# Reviewing a minibinder against thioredoxin domain-containing protein 17

The binder covers a surface near the C terminus of thioredoxin domain-containing protein 17 from Spirurina. Here a lysine-bearing strand lies beside a helical patch of leucines and glutamates, which runs into an acidic tail.

Target sequence: MVFNRKKVEGFNELNTVLNEHKDRIIILFTGSKNDGKNWCPDCVQAEPIIEKVIEKIVSSDDTDLTFIECGVGQRTDWKDQKNAFRTDERFKLKEIPTLMDYNNKAKKLSGEQCANELLVEELFLED

Starting binder, 64 residues: QKKKEKEREYELEFEGENGKKERFRARNVEELREIRKELRESGFSSADVIKFIQLVLEVLQKMQ

In silico complex, binder last:
Amino acid sequence: MVFNRKKVEGFNELNTVLNEHKDRIIILFTGSKNDGKNWCPDCVQAEPIIEKVIEKIVSSDDTDLTFIECGVGQRTDWKDQKNAFRTDERFKLKEIPTLMDYNNKAKKLSGEQCANELLVEELFLED
Amino acid sequence: QKKKEKEREYELEFEGENGKKERFRARNVEELREIRKELRESGFSSADVIKFIQLVLEVLQKMQ
């Protein structure tokens, strides 16, 4: 199994990585950090849960996976309703954190759901 | 253990992506792992399982 972790900031960097990878892609949309701190409390709560699930998947899954951690901007950027992550038809984000299977967009978790270990596990699993 | 009183039981009808329908009963969040197992054993997709768990959580939150 090949596990690729990518960390991107903003819409253009995300698109570059999306164009480079053809394997399964899971994206975490999260608040951007200042001095190592995420301004988004729900994102902070979700982070350890998502990391715990990733650790389980990397150790037991044979499927190639690219996991992208994508900063959507600072609080002011996110509050702008014209933020590209809110308007782009592929994403149409309404809240963060959002955890999305890019190859199967029916699998999407938002907000507090991203801190629910059962839901996060299911999102990473394949049929 | 977290519930102090009798809980209401909700019957939920779920239709999967391929039109498969099943009915489930849910009283609390502790049942979610068993329900997830039943859904996967019945052949529901991972996307369907996520949707069902989200539905159950939404319904149970309205009881709070």
């Amino acid at each position: 199994m090949v596990f690729n972790r990518k960390k991107v900031e903003g819409f253009n960097e995300l698109n570059t990585v999306l164009n480079e990878h053809k394997d399964r892609i899971i994206i975490l949309f999260t608040g951007s950090k200042n001095d190592g701190k995420n301004w988004c409390p729900d994102c902070v709560q979700a982070e350890p849960i998502i990391e715990k699930v990733i650790e389980k998947i990397v150790s037991s899954d044979d499927t190639d996976l690219t996991f992208i951690e994508c900063g959507v901007g600072q609080r002011t950027d996110w509050k702008d309703q014209k933020n590209a992550f809110r308007t782009d038809e592929r994403f149409k984000l309404k809240e963060i954190p959002t955890l999305m299977d890019y190859n199967n967009k029916a699998k999407k978790l938002s907000g507090e759901q991203c801190a629910n270990e059962l839901l996060v596990e299911e999102l990473f699993l394949e049929d | 253990q977290k519930k102090k009183e009798k809980e209401r039981e909700y019957e939920l009808e779920f239709e999967g992506e391929n039109g498969k329908k099943e009915r489930f009963r849910a009283r609390n969040v502790e049942e979610l792992r068993e329900i997830r197992k039943e859904l996967r054993e019945s052949g529901f997709s991972s996307a369907d399982v996520i949707k069902f768990i989200q539905l159950v959580l939404e319904v149970l939150q309205k009881m709070q």

On the binder's first helix, R33, R36 and R40 form salt bridges with target E121 or E122. On its second, V49, I50 and I53 together cover target K107, L118, L119, E122 and L123, flanked by hydrogen bonds from binder S46 and Q54.

All structures and outcomes here are computed predictions, with no affinity measurements behind them. Each step mutates the parent, the best design so far, and is judged against it.

## 1. Positions 32, 46 and 47

Mutating L to K at position 32, S to G at 46 and A to L at 47 is predicted to be strongly deleterious. In the parent, S46 hydrogen-bonds to target K107, E122 and D127, A47 rests against target K107, and L32 grazes target L118. The variant has no reliable placement. Glycine may loosen the helix and leucine may crowd the target strand, but neither effect is isolated.

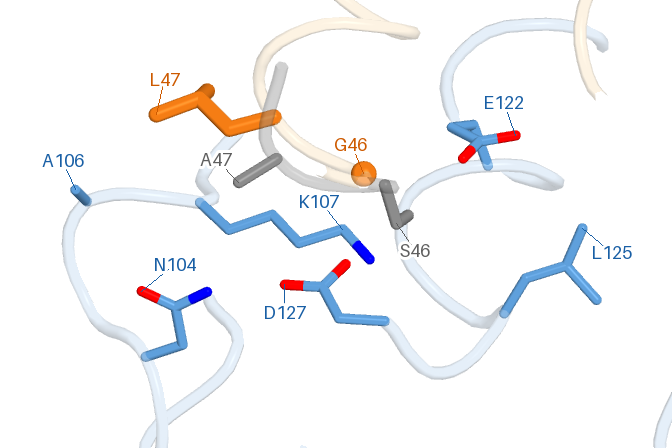
S to G at 46 and A to L at 47 near target K107, E122 and D127, with old side chains gray, new ones orange and target residues blue. Throughout, dashed lines are the polar contacts of just the one model drawn; a bond that most other predictions lack is treated as absent in the text.

## 2. Positions 40, 50 and 53

With R to Y at position 40, I to H at 50 and I to Y at 53, the design ranks far worse. It gives up a salt bridge partner for target E122 and both isoleucines lying over the target's leucines. No trustworthy pose emerges, so a poor fit of the rings is only an inference.

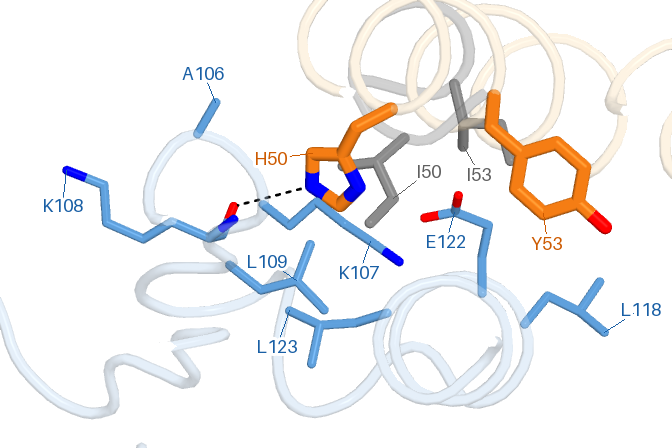
I to H at 50 and I to Y at 53, near target K107, L118 and L123.

## 3. Positions 33, 46 and 57

R to L at position 33, S to A at 46 and L to R at 57 are predicted to diminish binding sharply. The mutations remove the charge that pairs with target E121 and the serine hydroxyl, and add a charge where binder L57 skims target L119. Any of these could matter, and the pose is too uncertain to say which.

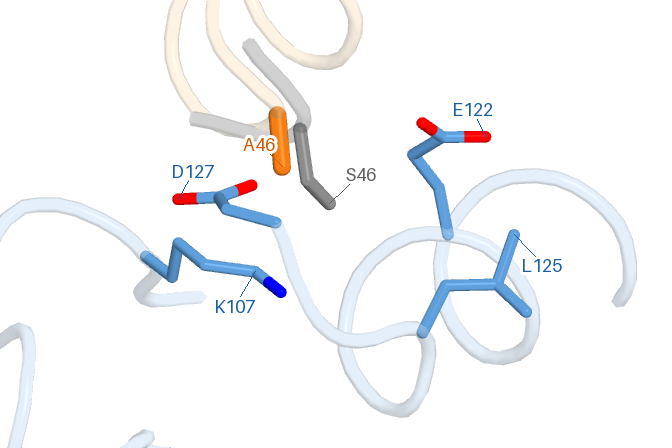
S to A at 46, with target K107, E122 and D127.

## 4. Positions 12, 46 and 49

L to M at position 12, S to L at 46 and V to I at 49 together rank far worse. Binder L12 has no stable contact, whereas S46 and V49 both meet target E122. Lost hydrogen bonding or added bulk there are plausible causes, though the variant cannot be placed with confidence.

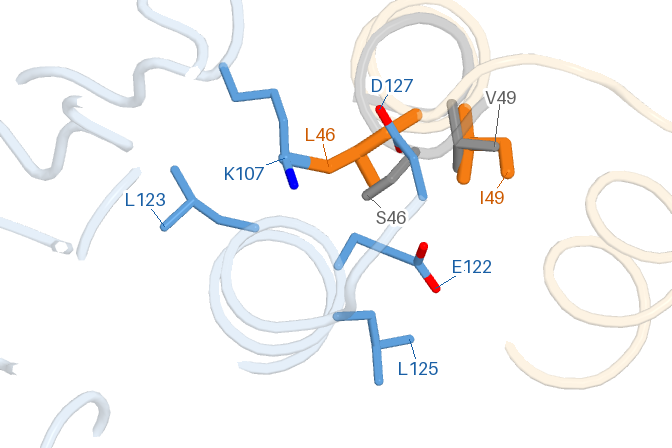
S to L at 46 and V to I at 49, beside target K107, E122 and L123.

## 5. Positions 17 and 47

E to D at position 17 and A to E at 47 are predicted to be highly deleterious. Binder residue 17 loses its faint contact with target A106, and residue 47 shifts from target K107 to A106. Binder Q54 loses its hydrogen bond to the target K108 backbone, while R33 comes near the like charge of target K56. These distant changes suggest that the binder sits differently.

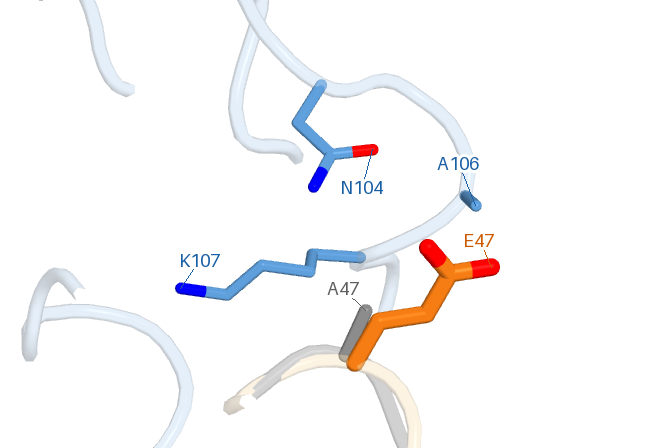
A to E at 47, with target N104, A106 and K107.

## 6. Position 46

S to E at position 46 ranks far worse. This mutation alone leaves the complex without a dependable pose. Serine sits near target E122 and D127 as well as K107, so repulsion from the acids probably outweighs any attraction to the lysine.

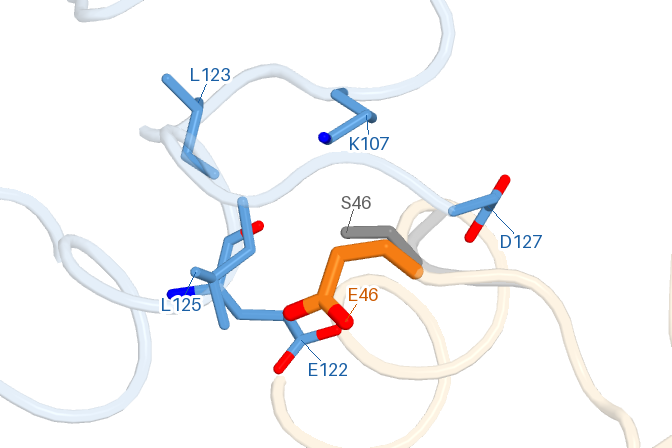
S to E at 46, overlaid on the parent's pose near target K107, E122 and D127.

## 7. Position 46

S to R at position 46 is predicted to boost binding. Arginine gives up target K107 but forms a salt bridge with E122, lies along L125 to D127 and hydrogen-bonds to the E126 backbone. Its own backbone keeps the bond to target D127. Binder R40 switches its salt bridge from target E122 to D127, and R36 settles against E122. Set beside step 6, this suggests that the acidic tail suits a long, positive side chain. The variant becomes the parent.

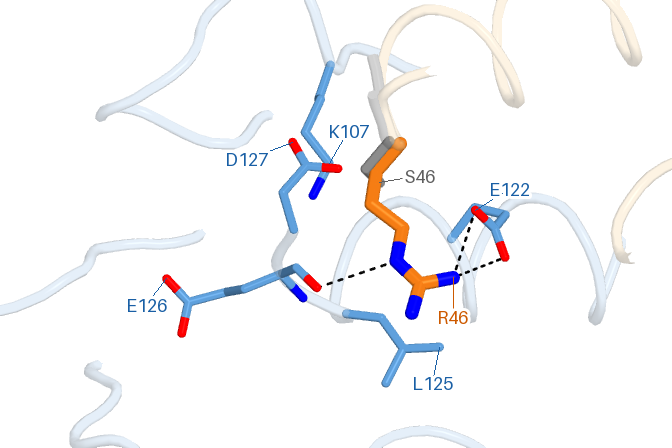
S to R at 46, among target E122, L125, E126 and D127.

## 8. Positions 46 and 54

R to N at position 46 and Q to K at 54 are predicted to diminish binding. N46 offers target E122 a hydrogen bond in place of the salt bridge, and the accompanying changes at binder R36 and R40 reverse. K54 keeps the bond to the target K108 backbone but loses that to Q113. The missing arginine is a likely cause, although either mutation could contribute.

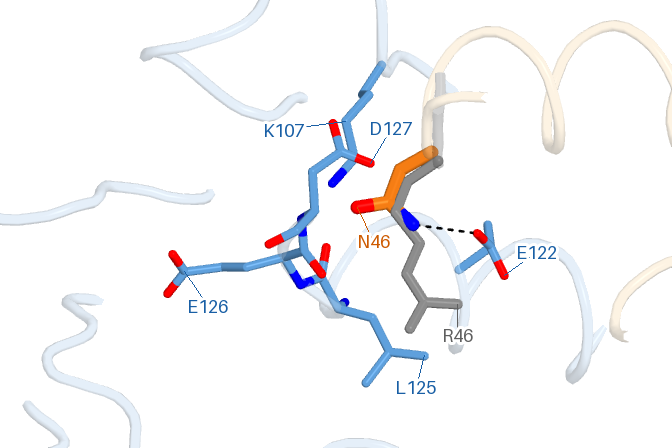
R to N at 46, with target K107, E122 and D127.

## 9. Positions 53 and 54

I to L at position 53 and Q to I at 54 are predicted to be beneficial. L53 keeps the contact with target L119. I54 still rests on target Q113 and L119, without glutamine's hydrogen bonds. Nonpolar cover may be worth more here than bonds that compete with water, but the two mutations are not separated. Both carry forward.

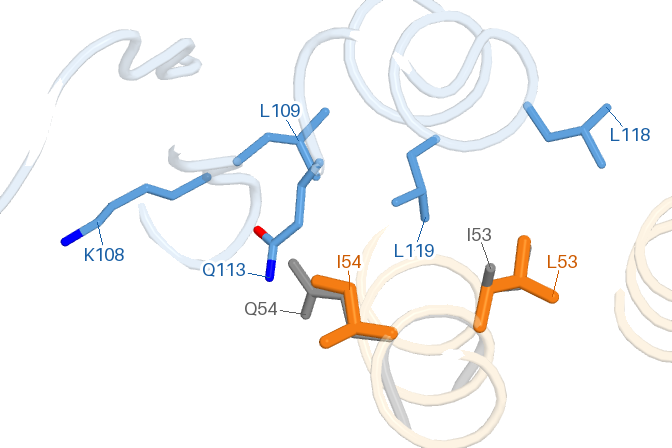
I to L at 53 and Q to I at 54, facing target Q113, L118 and L119.

## 10. Position 3

K to H at position 3 is predicted to be neutral. Neither side chain makes lasting contact with the target from this loop, and the parent stays.

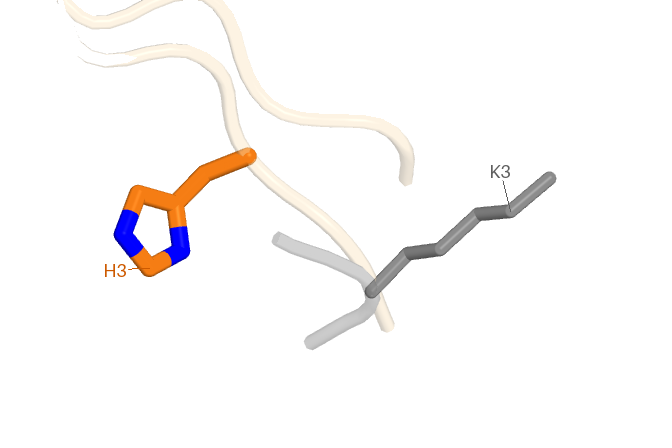
K to H at 3, with the parent overlaid on the new pose and no target residue near enough to draw.

## 11. Positions 56 and 61

V to I at position 56 and Q to K at 61 rank about level with the parent. Binder residue 56 stays off the interface, while K61 turns a glancing contact with target E112 into a salt bridge. Such a peripheral pair may gain little over hydration. Neither mutation is kept.

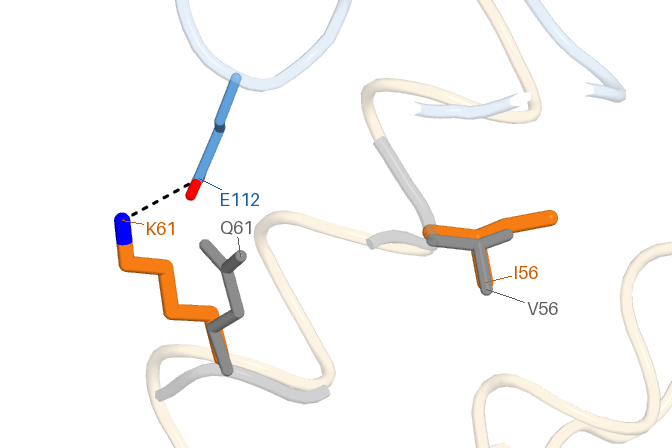
V to I at 56 and Q to K at 61, with target E112.

## 12. Positions 47, 50 and 53

A to Q at position 47, I to Y at 50 and L to V at 53 are predicted to diminish binding greatly. The parent's I50 fits among target K107, E122 and L123, and the variant has no credible pose. As in step 2, a ring may be unwelcome there, but the larger residue 47 or shorter residue 53 could also be responsible.

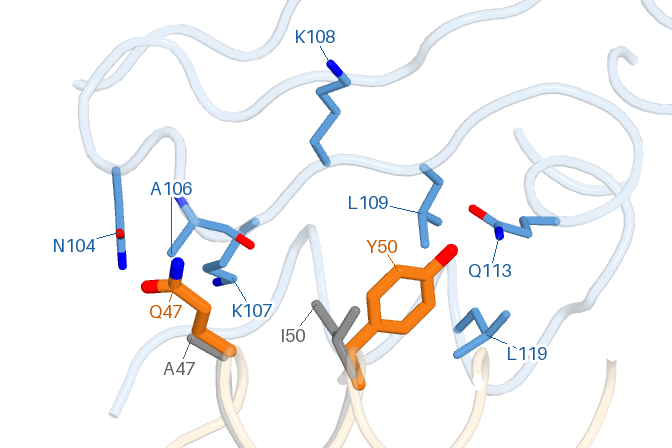
A to Q at 47 and I to Y at 50, overlaid on the parent's pose near target A106, K107 and L109.

## 13. Positions 33, 53 and 63

With R to E at position 33, L to I at 53 and M to A at 63, the design ranks better. The restored I53 reaches target L118 as well as L119, and binder A47 now rests on target A106. E33 stays against target L118 despite the like charge of nearby E121, and residue 63 remains off the interface. Broader packing may help, but the contacts do not explain how E33 would. All three mutations carry forward.

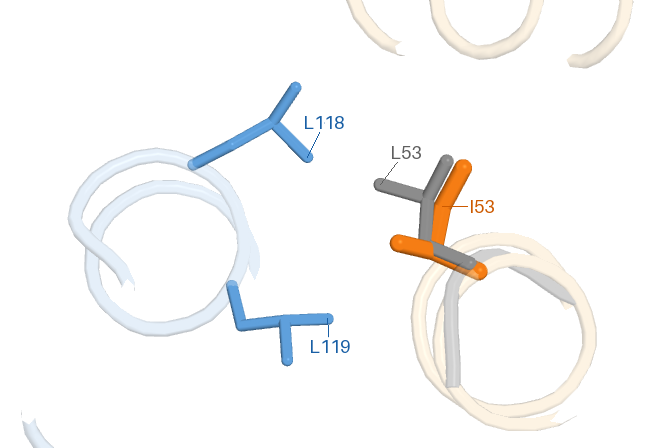
L to I at 53, beside target L118 and L119.

## 14. Positions 10, 17 and 61

Y to F at position 10, E to S at 17 and Q to K at 61 are predicted to be neutral. Binder residues 10 and 17 do not engage the target steadily. K61 again pairs with target E112 without evident gain, and the parent is retained.

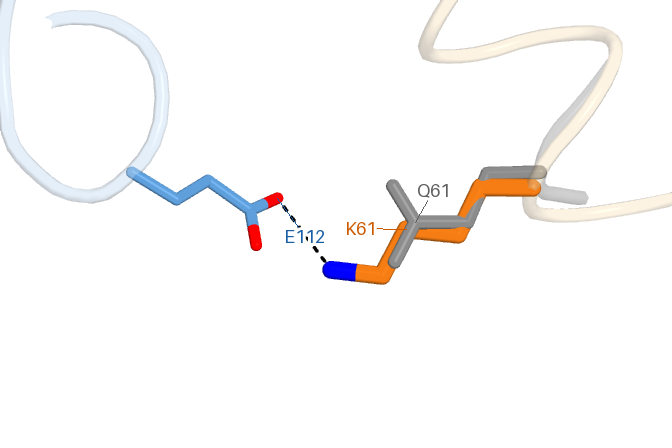
Q to K at 61, with target E112.

## 15. Position 13

E to S at position 13 leaves the ranking essentially unchanged. This strand position has no persistent target contact before or after, and the mutation is dropped.

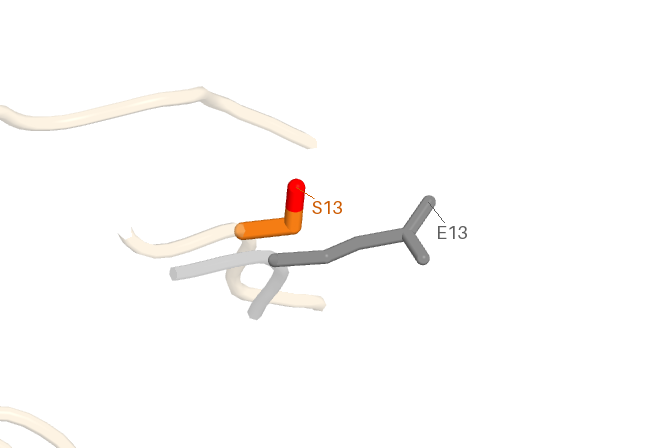
E to S at 13, with no target residue close enough to show.

## 16. Position 17

E to S at position 17, on its own, is predicted to be neutral. Neither residue holds a contact with the target, in agreement with step 14, and the parent stands.

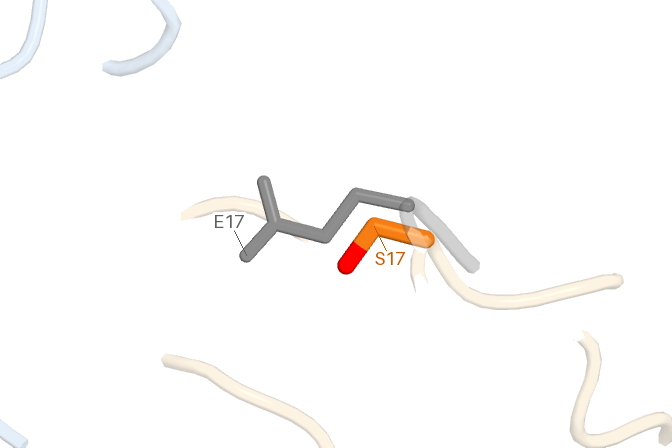
E to S at 17, with no target residue within drawing range.

## The resulting design

The best design comes from step 13 and ranks far better than the start, with a confidently predicted interface. It carries R to E at position 33, S to R at 46, Q to I at 54 and M to A at 63.

Final sequence: QKKKEKEREYELEFEGENGKKERFRARNVEELEEIRKELRESGFSRADVIKFIILVLEVLQKAQ

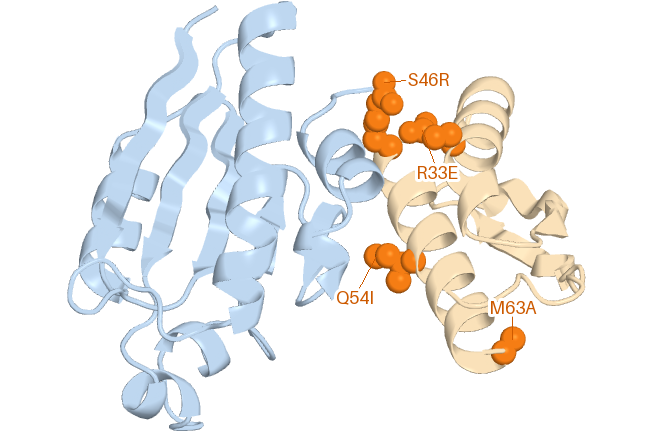
The whole final complex, with the target pale blue, the binder pale orange and side chains that differ from the start as orange spheres.

## What this target wants

The predictions favor positive side chains facing the target's acidic end. Binder R46, which reaches target E122 and the tail backbone, has the clearest support, from a single mutation. Binder R36 pairs with target E121 and E122, and R40 with D127. Position 33 need not be positive.

Alongside these charges, the predictions favor aliphatic side chains on the second helix: V49 against target E122, I50 against K107 and L123, I53 over L118 and L119, and I54 against Q113 and L119, with a small alanine at binder position 47.

The clearest thing to avoid is glutamate at 46. Rings at 50 and larger residues at 47 also accompany steep predicted losses, though always with other mutations. An added salt bridge to target E112, or changes at binder positions 3, 13 and 17, offers no predicted advantage.